The target was the transcriptional regulator MraZ from Clostridium acetobutylicum.

Target sequence: MFIGEYNHALDTKNRIIIPSKFREELGDNFILTKGLDGCLYVYPLGEWKVLEEKLKKLPLTNHNARAFVRFFFSGANEVSLDKQGRVLVPQNLIEYASINKEIISIGVSTRIEIWSKEKWVEYNESSVDMNAIAEKMSELGI

Starting binder sequence: MTKDEELVDFFLELREKKLQEALAVKATSSPEEGRKAGEKAVNFAQDLIFIYNVNTDAPQELHLRLFQMLDYIQEELAK

Predicted structure:
């Protein structure tokens, strides 16, 4: 389980340190891809396979469903940590996430999210809807 | 009504509320602020779709209802 918030920076060679507390569960090889809301998602290979199976079940005759699935797969890269616990972030993902220098890494149970610091502050200020969603799902036993 | 159906209905209500907020911004603010508000509404709907997808084993027709709401949102924002 990934939890917590960590501050880091993109280095001059487009590498990001993965927080040491995340590395054991993440494994040596993992998936880095586009995330919703302009961040990046990082999945252990096992959790990526679970997501992949969920995405394949979507109604792919619908054009929005195809675009939604294409979004996650088009940016997906199997990547690895170097000896210093860093991962090279592809340029297209840096541009997608608008990362200049400062980043925030967060644990979100089954995945890690990587945000530009600026976007994280902006996004975090709109969390009220997520509370209502979580409450409703709890009421339904989901 | 199943739990999966109730959650879709709740998500559609939240989507509608978010869309109306965006339309209000478009009606009262600069074009750039209106565009950003529209993007937030679309992004919110995509978040709901993702949450639904990963937390349920619902039939495809319920997932389809959520994806069809993106067409609706885009049409309303284009008016």
């Amino acid at each position: 389980m990934f939890i917590g918030e960590y501050n880091h920076a993109l280095d001059t060679k487009n590498r990001i340190i993965i927080p040491s507390k995340f590395r054991e569960e993440l494994g040596d090889n993992f998936i880095l891809t586009k995330g919703l809301d302009g961040c990046l998602y990082v999945y252990p290979l096992g959790e990526w396979k679970v997501l992949e199976e969920k995405l394949k079940k979507l109604p792919l005759t619908n054009h929005n469903a195809r675009a939604f699935v294409r979004f996650f797969f088009s940016g997906a890269n199997e990547v690895s940590l170097d000896k210093q616990g860093r991962v090279l972030v592809p340029q297209n993902l840096i541009e997608y996430a608008s990362i200049n220098k400062e980043i925030i890494s967060i644990g979100v149970s089954t995945r890690i999210e990587i945000w530009s610091k600026e976007k994280w502050v902006e996004y975090n200020e709109s969390s009220v809807d997520m509370n209502a969603i979580a409450e409703k799902m709890s009421e339904l036993g989901i | 009504m199943t739990k999966d159906e109730e959650l879709v209905d709740f998500f559609l209500e939240l989507r509608e509320k978010k869309l109306q907020e965006a339309l209000a911004v478009k009606a009262t603010s600069s074009p750039e602020e209106g565009r950003k508000a529209g993007e937030k509404a679309v992004n919110f709907a995509q978040d709901l779709i993702f949450i639904y997808n990963v937390n349920t084993d619902a039939p495809q027709e319920l997932h389809l209802r959520l994806f069809q709401m993106l067409d609706y949102i885009q049409e309303e924002l284009a008016k």

All structures and outcomes below were predicted computationally, and none has been tested by experiment.

## Step 1: N53Y

N53Y caused a large predicted loss relative to the starting design. In the binder's second helix, N53 had lain against target K54 and L58 and formed a hydrogen bond with the K54 backbone. With tyrosine, the binder could not be placed on the target with confidence, so no new contacts could be assigned. The long, rigid aromatic side chain may have been too bulky for this site. The starting design remained the parent sequence.

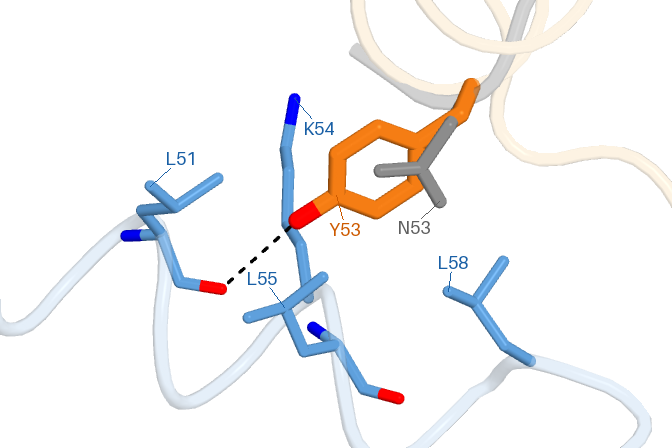
N53Y near target L51, K54, L55 and L58, with the old side chain in gray, the new one in orange and target residues in blue. Each close-up shows one of several predicted models, with close polar atoms joined by dashes; only those that persist from model to model count as bonds in the text.

## Step 2: Q46K

Q46K outperformed the parent sequence in silico. This second-helix position only grazed target L36 and F68, whether it held glutamine or lysine. Farther away, binder Q74 gained a hydrogen bond to target N64. The added positive charge may have suited a region that includes the acidic target D37, but no salt bridge appeared, and the local contacts did not explain the gain. K46 was carried forward.

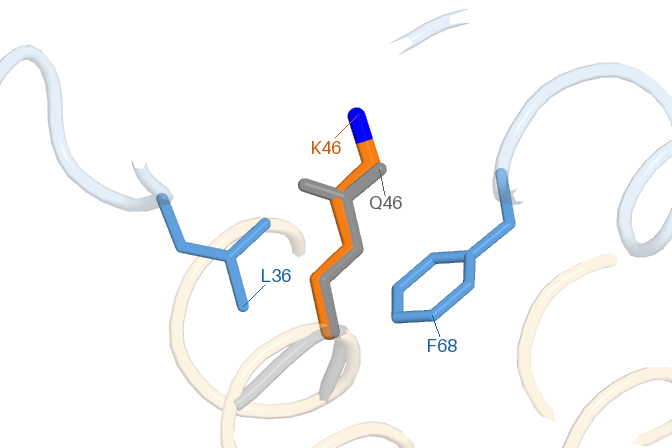
Q46K with target L36 and F68.

## Step 3: D47N

Predicted affinity rose with D47N. The aspartate, also in the second helix, had placed its negative charge close to that of target D37. Asparagine formed a hydrogen bond with D37 and rested against target L36, although binder Q60 lost its packing against target L58. An amide of nearly the same size as the carboxylate probably helped by replacing repulsion with a hydrogen bond donor. N47 joined the parent sequence.

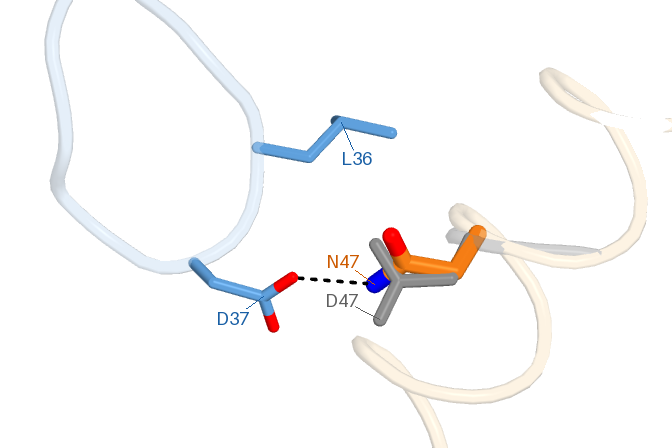
D47N beside target L36 and D37.

## Step 4: N53Y/V54D/F67V

N53Y/V54D/F67V ranked far worse than the parent sequence and yielded no reliable model of the complex. Binder N53 had contacted target K54 and L58, while binder V54 had only brushed target L51 and K54. F67, in the third helix, had spread across target L58, P59, N64, A65 and F68, a surface that valine would be expected to cover poorly. Because N53Y alone had already been as disruptive, the effects of the other two changes could not be judged. All were discarded.

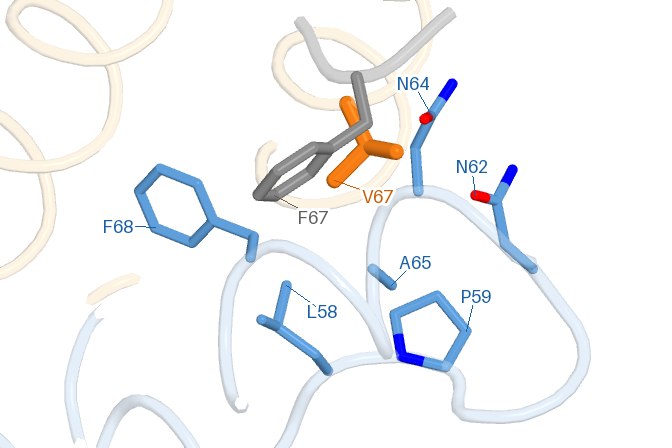
F67V among target L58, P59, N62, N64, A65 and F68.

## Step 5: I51R

I51R produced a large predicted loss. Arginine occupied the same second-helix site as isoleucine, against target I133 and M137, but brought a charge to these nonpolar side chains. The cost of shielding that charge from water was a likely cause. Other contacts shifted as well: binder K18 and F44 lost their interactions with target D129, and new ones, such as binder F10 with target I133, evidently did not compensate. I51 was retained.

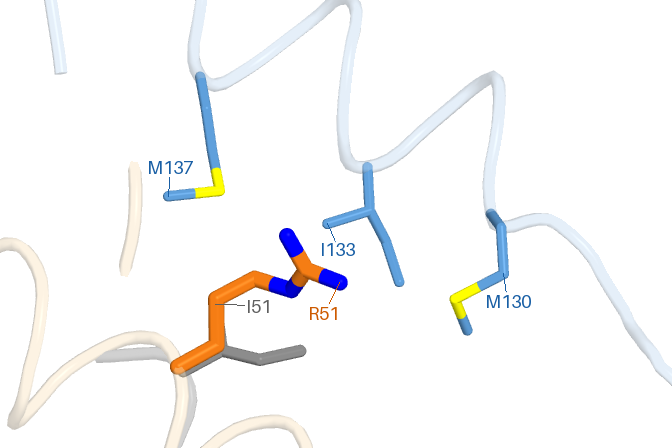
I51R next to target M130, I133 and M137.

## Step 6: L64Y

With L64Y, the design underperformed in silico. Both leucine and tyrosine at this third-helix position lay against target P59 and N62, so the larger side chain found no additional partner. Leucine may have fitted this loop surface more closely, although the unchanged contacts left the cause uncertain. The parent sequence kept L64.

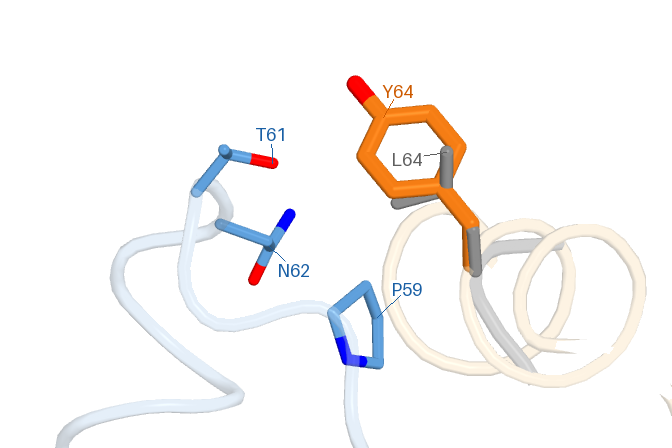
L64Y alongside target P59, T61 and N62.

## Step 7: H63W

Predicted affinity fell sharply with H63W. Tryptophan preserved the contacts that binder H63 had made from the third helix to target L58 and P59, but the surrounding interface loosened. Binder N53 parted from target L58, T56 lost its backbone hydrogen bond to target K54, and Q60 no longer lay against target K57. Binder D57 did gain a salt bridge to target K57. The pattern suggested that the fused indole rings were too large and displaced their neighbors, and the change was not kept.

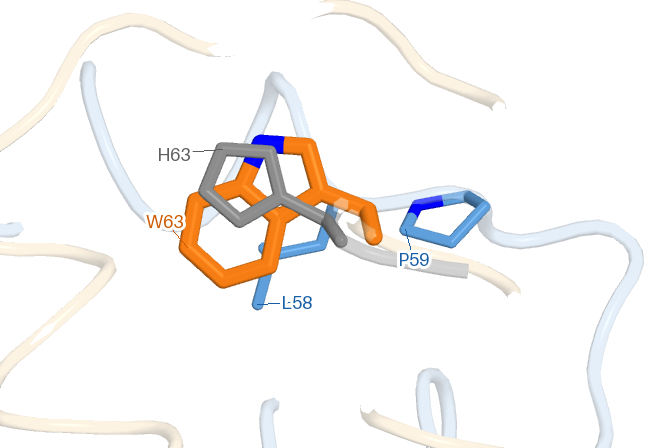
Binder H63W against target L58 and P59.

## Step 8: D71H

D71H ranked worse than the parent sequence. From the third helix, D71 had formed hydrogen bonds with target N62 and N64, whereas histidine made only marginal contact with N64. Binder L70 and Q74 also lost their interactions with N64, while binder F44 gained a distant contact with target M130. The imidazole ring probably fitted poorly into the polar network around the target asparagines. D71 stayed in place.

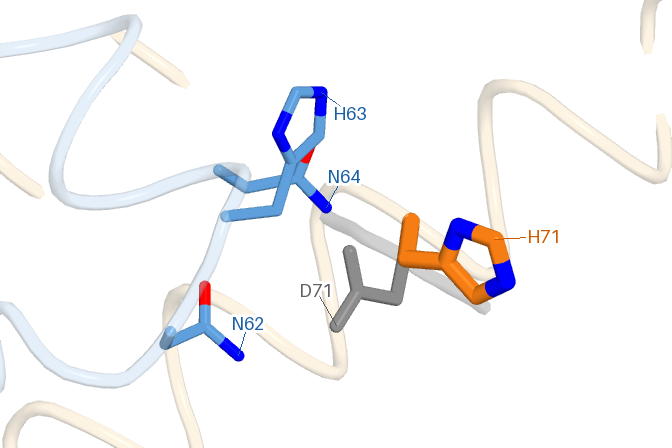
D71H facing target N62, H63 and N64.

## Step 9: D71T

D71T left predicted affinity essentially unchanged. Threonine maintained a hydrogen bond to target N64 but not the one to target N62. Together with the histidine result, this suggested that a compact polar side chain able to engage N64 was sufficient, and that a negative charge was not required. The parent sequence was left as it was.

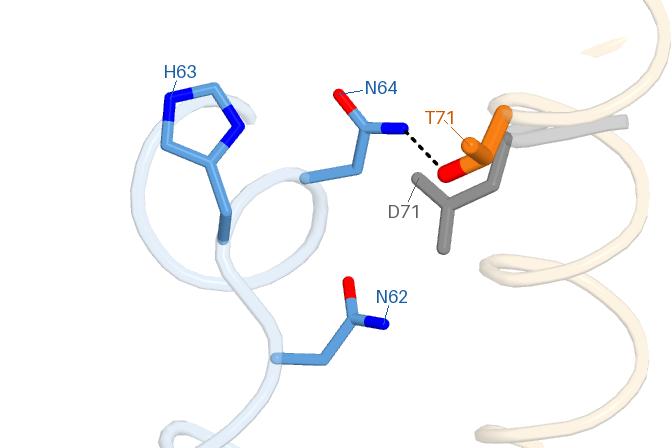
D71T with target N62, H63 and N64.

## Step 10: K3N/L7F/K18R

A large predicted loss followed K3N/L7F/K18R, all in the binder's first helix. N3 stayed against target L140 and formed a hydrogen bond with its backbone, but lacked the lysine's contact with target I142. F7 likewise retained target M137 and L140 while losing I142. R18 preserved the salt bridge to target D129 and also lay against that residue. Elsewhere, binder F10 gained contact with target I133 as F11 lost it. Poorer packing along the target's nonpolar C-terminal segment was a plausible cause, but no single change could be held responsible, and none was retained.

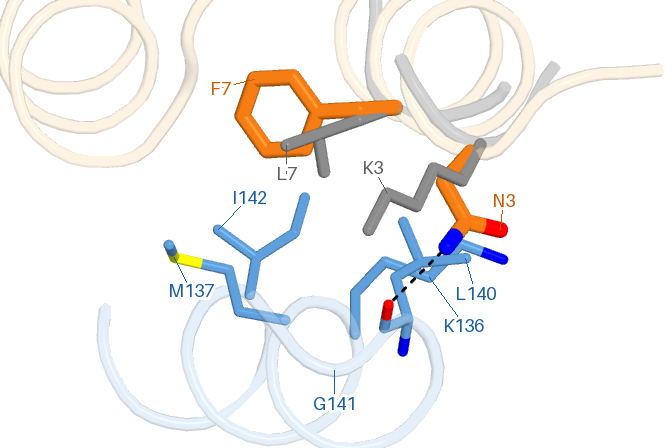
L7F and K3N near target K136, M137, L140, G141 and I142.

## Step 11: F10M

F10M underperformed by a wide margin in silico. The first-helix phenylalanine had covered target A132 and K136, whereas methionine reached only K136. Binder T56 also lost contact with target I142, although Q60 regained its packing against target L58. A broad, rigid ring probably covered the surface over the small alanine better than a flexible chain could, so hydrophobicity alone appeared insufficient. The parent sequence kept F10.

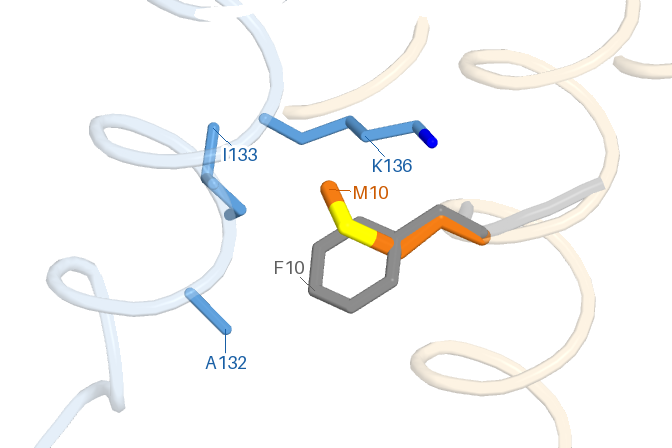
F10M beside target A132, I133 and K136.

## Step 12: S29G/N53L/H63F

S29G/N53L/H63F gave a predicted gain. Binder position 29, in a loop, had no consistent contact with the target before or after. L53 retained the contacts with target K54 and L58, added target L55, and formed a backbone hydrogen bond to K54. F63 lay against target L58 and P59, as histidine had, and binder Q60 shifted its packing from target K57 to L58.

Leucine and phenylalanine plausibly supplied nonpolar surface for this leucine- and proline-lined patch without the bulk of the tyrosine and tryptophan tried earlier at the respective positions. The individual contributions were not separated, and all three changes entered the parent sequence.

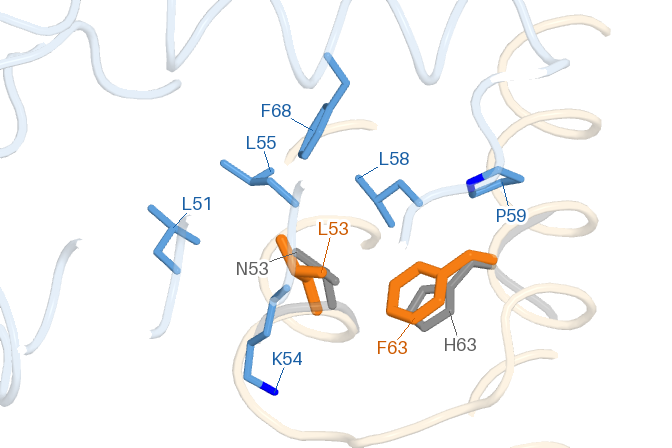
N53L and H63F among target L51, K54, L55, L58, P59 and F68.

## Step 13: F50Q/L53Q/D71S

The combination F50Q/L53Q/D71S ranked far worse. Binder F50, in the second helix, had nestled among target L36, Y41, L51, F68 and F72. Glutamine formed a hydrogen bond with Y41 and still touched L36 and F72, but lost L51 and F68. Q53 kept contact with target K54 while losing L55 and L58, and S71 bonded to target N64 but not N62. Since threonine had been tolerated with the same bonding pattern as S71, the loss of nonpolar packing at positions 50 and 53 was the likelier cause, although neither change was tested alone. The set was discarded.

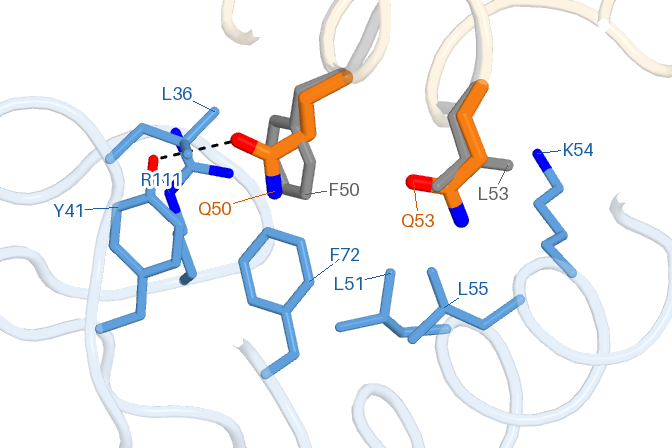
F50Q and L53Q with target L36, Y41, L51, K54, L55, F72 and R111.

## Step 14: E6M/K46L/Q60E

Predicted affinity dropped steeply with E6M/K46L/Q60E. In the first helix, M6 touched target L140 just as glutamate had, and L46 made firmer contact with target F68 than lysine had. In the third helix, Q60 had formed hydrogen bonds with the backbone of target K57 and L58; E60 lost these and lay only against target P59. Unlike an amide, a carboxylate cannot donate hydrogen bonds to backbone carbonyls, which may account for part of the loss. Removal of the previously favorable K46 may also have contributed. The parent sequence was unchanged.

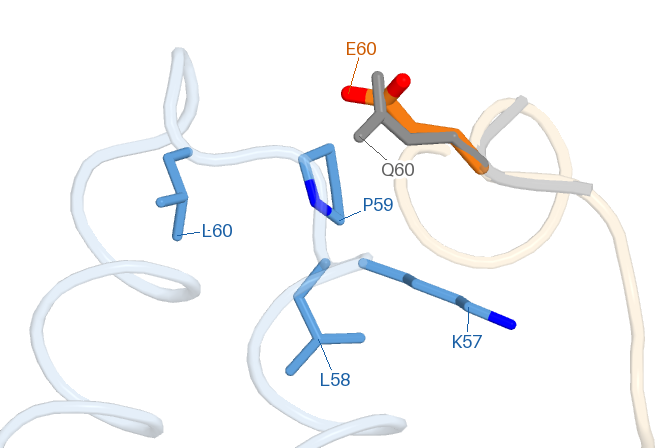
Q60E near target K57, L58, P59 and L60.

## Step 15: E6M/D57E/Q60E

E6M/D57E/Q60E also underperformed in silico, though less severely. M6 again contacted target L140, and E57, in the loop between the binder's second and third helices, preserved the salt bridge to target K54. E60 once more lacked the hydrogen bonds to the target backbone, making it the most evident shared defect, although it was never separated from E6M. The milder loss could have reflected either the retention of K46 or the presence of E57. These changes were not carried forward.

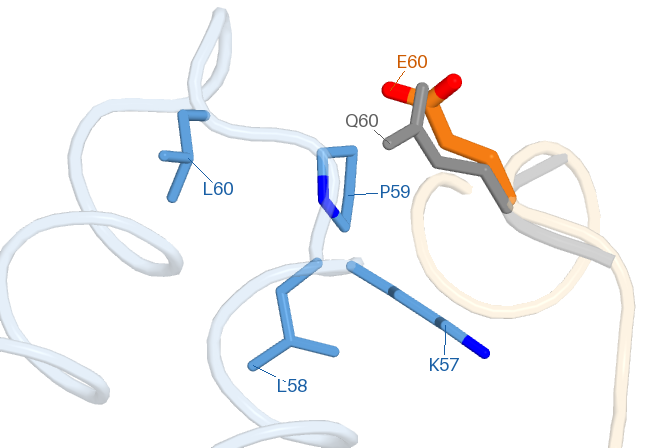
Q60E alongside target K57, L58, P59 and L60.

## Step 16: R15Q

R15Q ranked better than the parent sequence. Neither arginine nor glutamine at this first-helix position contacted the target consistently, so the contacts offered no explanation. An indirect effect on the binder's charge or helix packing was possible. Q15 was carried forward.

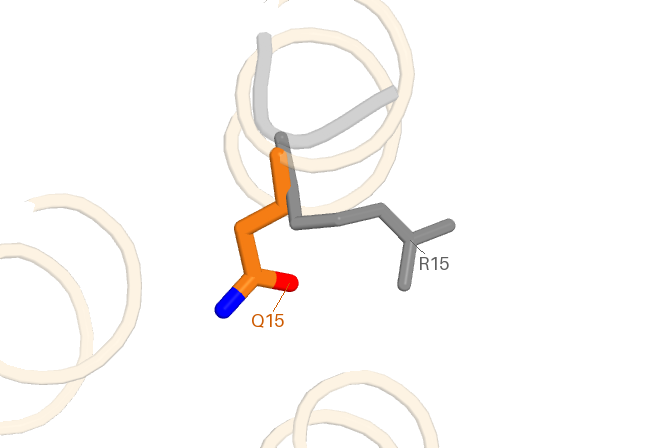
R15Q, with no target residue near enough to be drawn.

## Step 17: K46Q/L64K/F67Q

K46Q/L64K/F67Q led to a large predicted loss. The reversion to Q46 left the faint contacts with target L36 and F68 as they were. K64 gave up the leucine's hold on target P59 and N62, and Q67 retained only target N64 from the broad surface that phenylalanine had covered. Binder F50 also lost target F68, and L53 lost target L55, while binder K18 and F44 gained contacts with target D129. Removing nonpolar side chains from the third helix probably weakened the adjoining packing too, though the changes could not be assessed separately. None was kept.

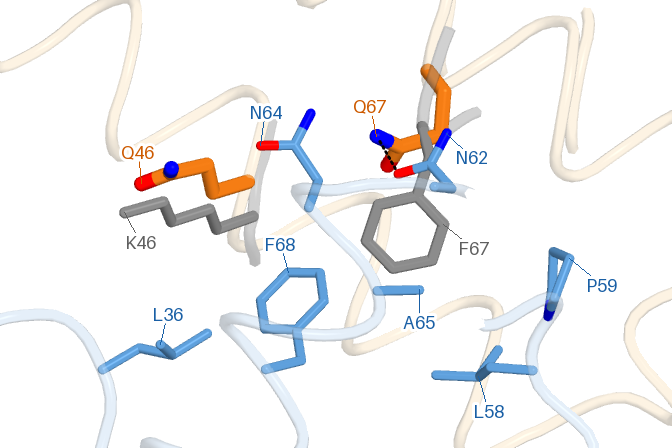
F67Q and K46Q among target L36, L58, P59, N62, N64, A65 and F68.

## Step 18: D4V

D4V made no appreciable difference to predicted affinity. Near the start of the first helix, D4 had only skimmed target I142, and valine made no persistent contact. Neighboring binder K3 gained a hydrogen bond to the backbone of target L140, without evident benefit. Position 4 appeared peripheral, and the parent sequence kept its aspartate.

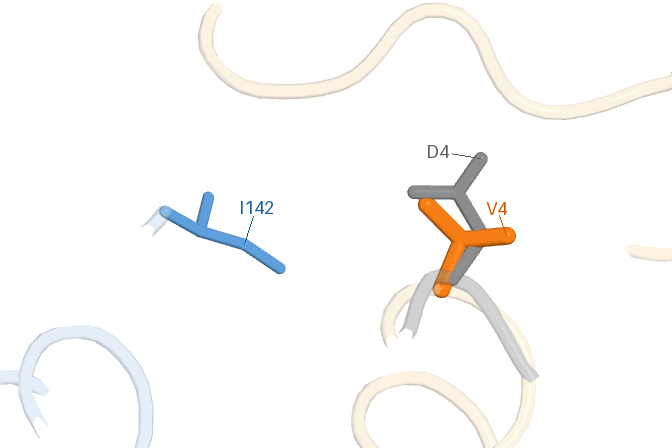
D4V near target I142.

## Resulting design and interface preferences

The best design, from step 16, carried R15Q/S29G/Q46K/D47N/N53L/H63F. It ranked far better than the starting design, and its interface was predicted with confidence.

Final binder sequence: MTKDEELVDFFLELQEKKLQEALAVKATGSPEEGRKAGEKAVNFAKNLIFIYLVNTDAPQELFLRLFQMLDYIQEELAK

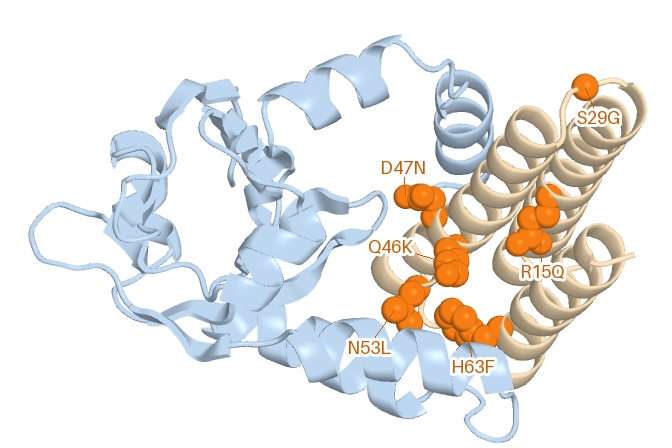
The complete final complex, with the target in pale blue, the binder in pale orange and side chains that differ from the starting design as orange spheres.

The predictions favored closely fitted nonpolar side chains across three regions of MraZ. Binder F50 occupied the site formed by target L36, Y41, L51, F68 and F72. Binder L53, F63, L64 and F67 covered the target surface from K54 to F68, particularly L58 and P59. Binder L7, F10 and I51 met the C-terminal segment from target A132 to I142. Single changes supported an aromatic ring at position 10, an uncharged aliphatic residue at 51 and leucine over tyrosine at 64. The evidence for L7, F50, L53, F63 and F67 came from contacts and combined changes.

Among the binder's polar positions, the predictions favored a neutral amide at 47 opposite target D37 and a compact hydrogen-bonding residue, aspartate or threonine, at 71 opposite target N64. Less directly, they supported a donor at 60 for the backbone of target K57 and L58. K46 and Q15 were also preferred, for reasons the contacts did not reveal. The features to avoid, according to the predictions, were a negative charge beside target D37, charged or polar replacements within the nonpolar patches, and oversized rings such as tyrosine at binder position 53, tryptophan at 63 or histidine at 71.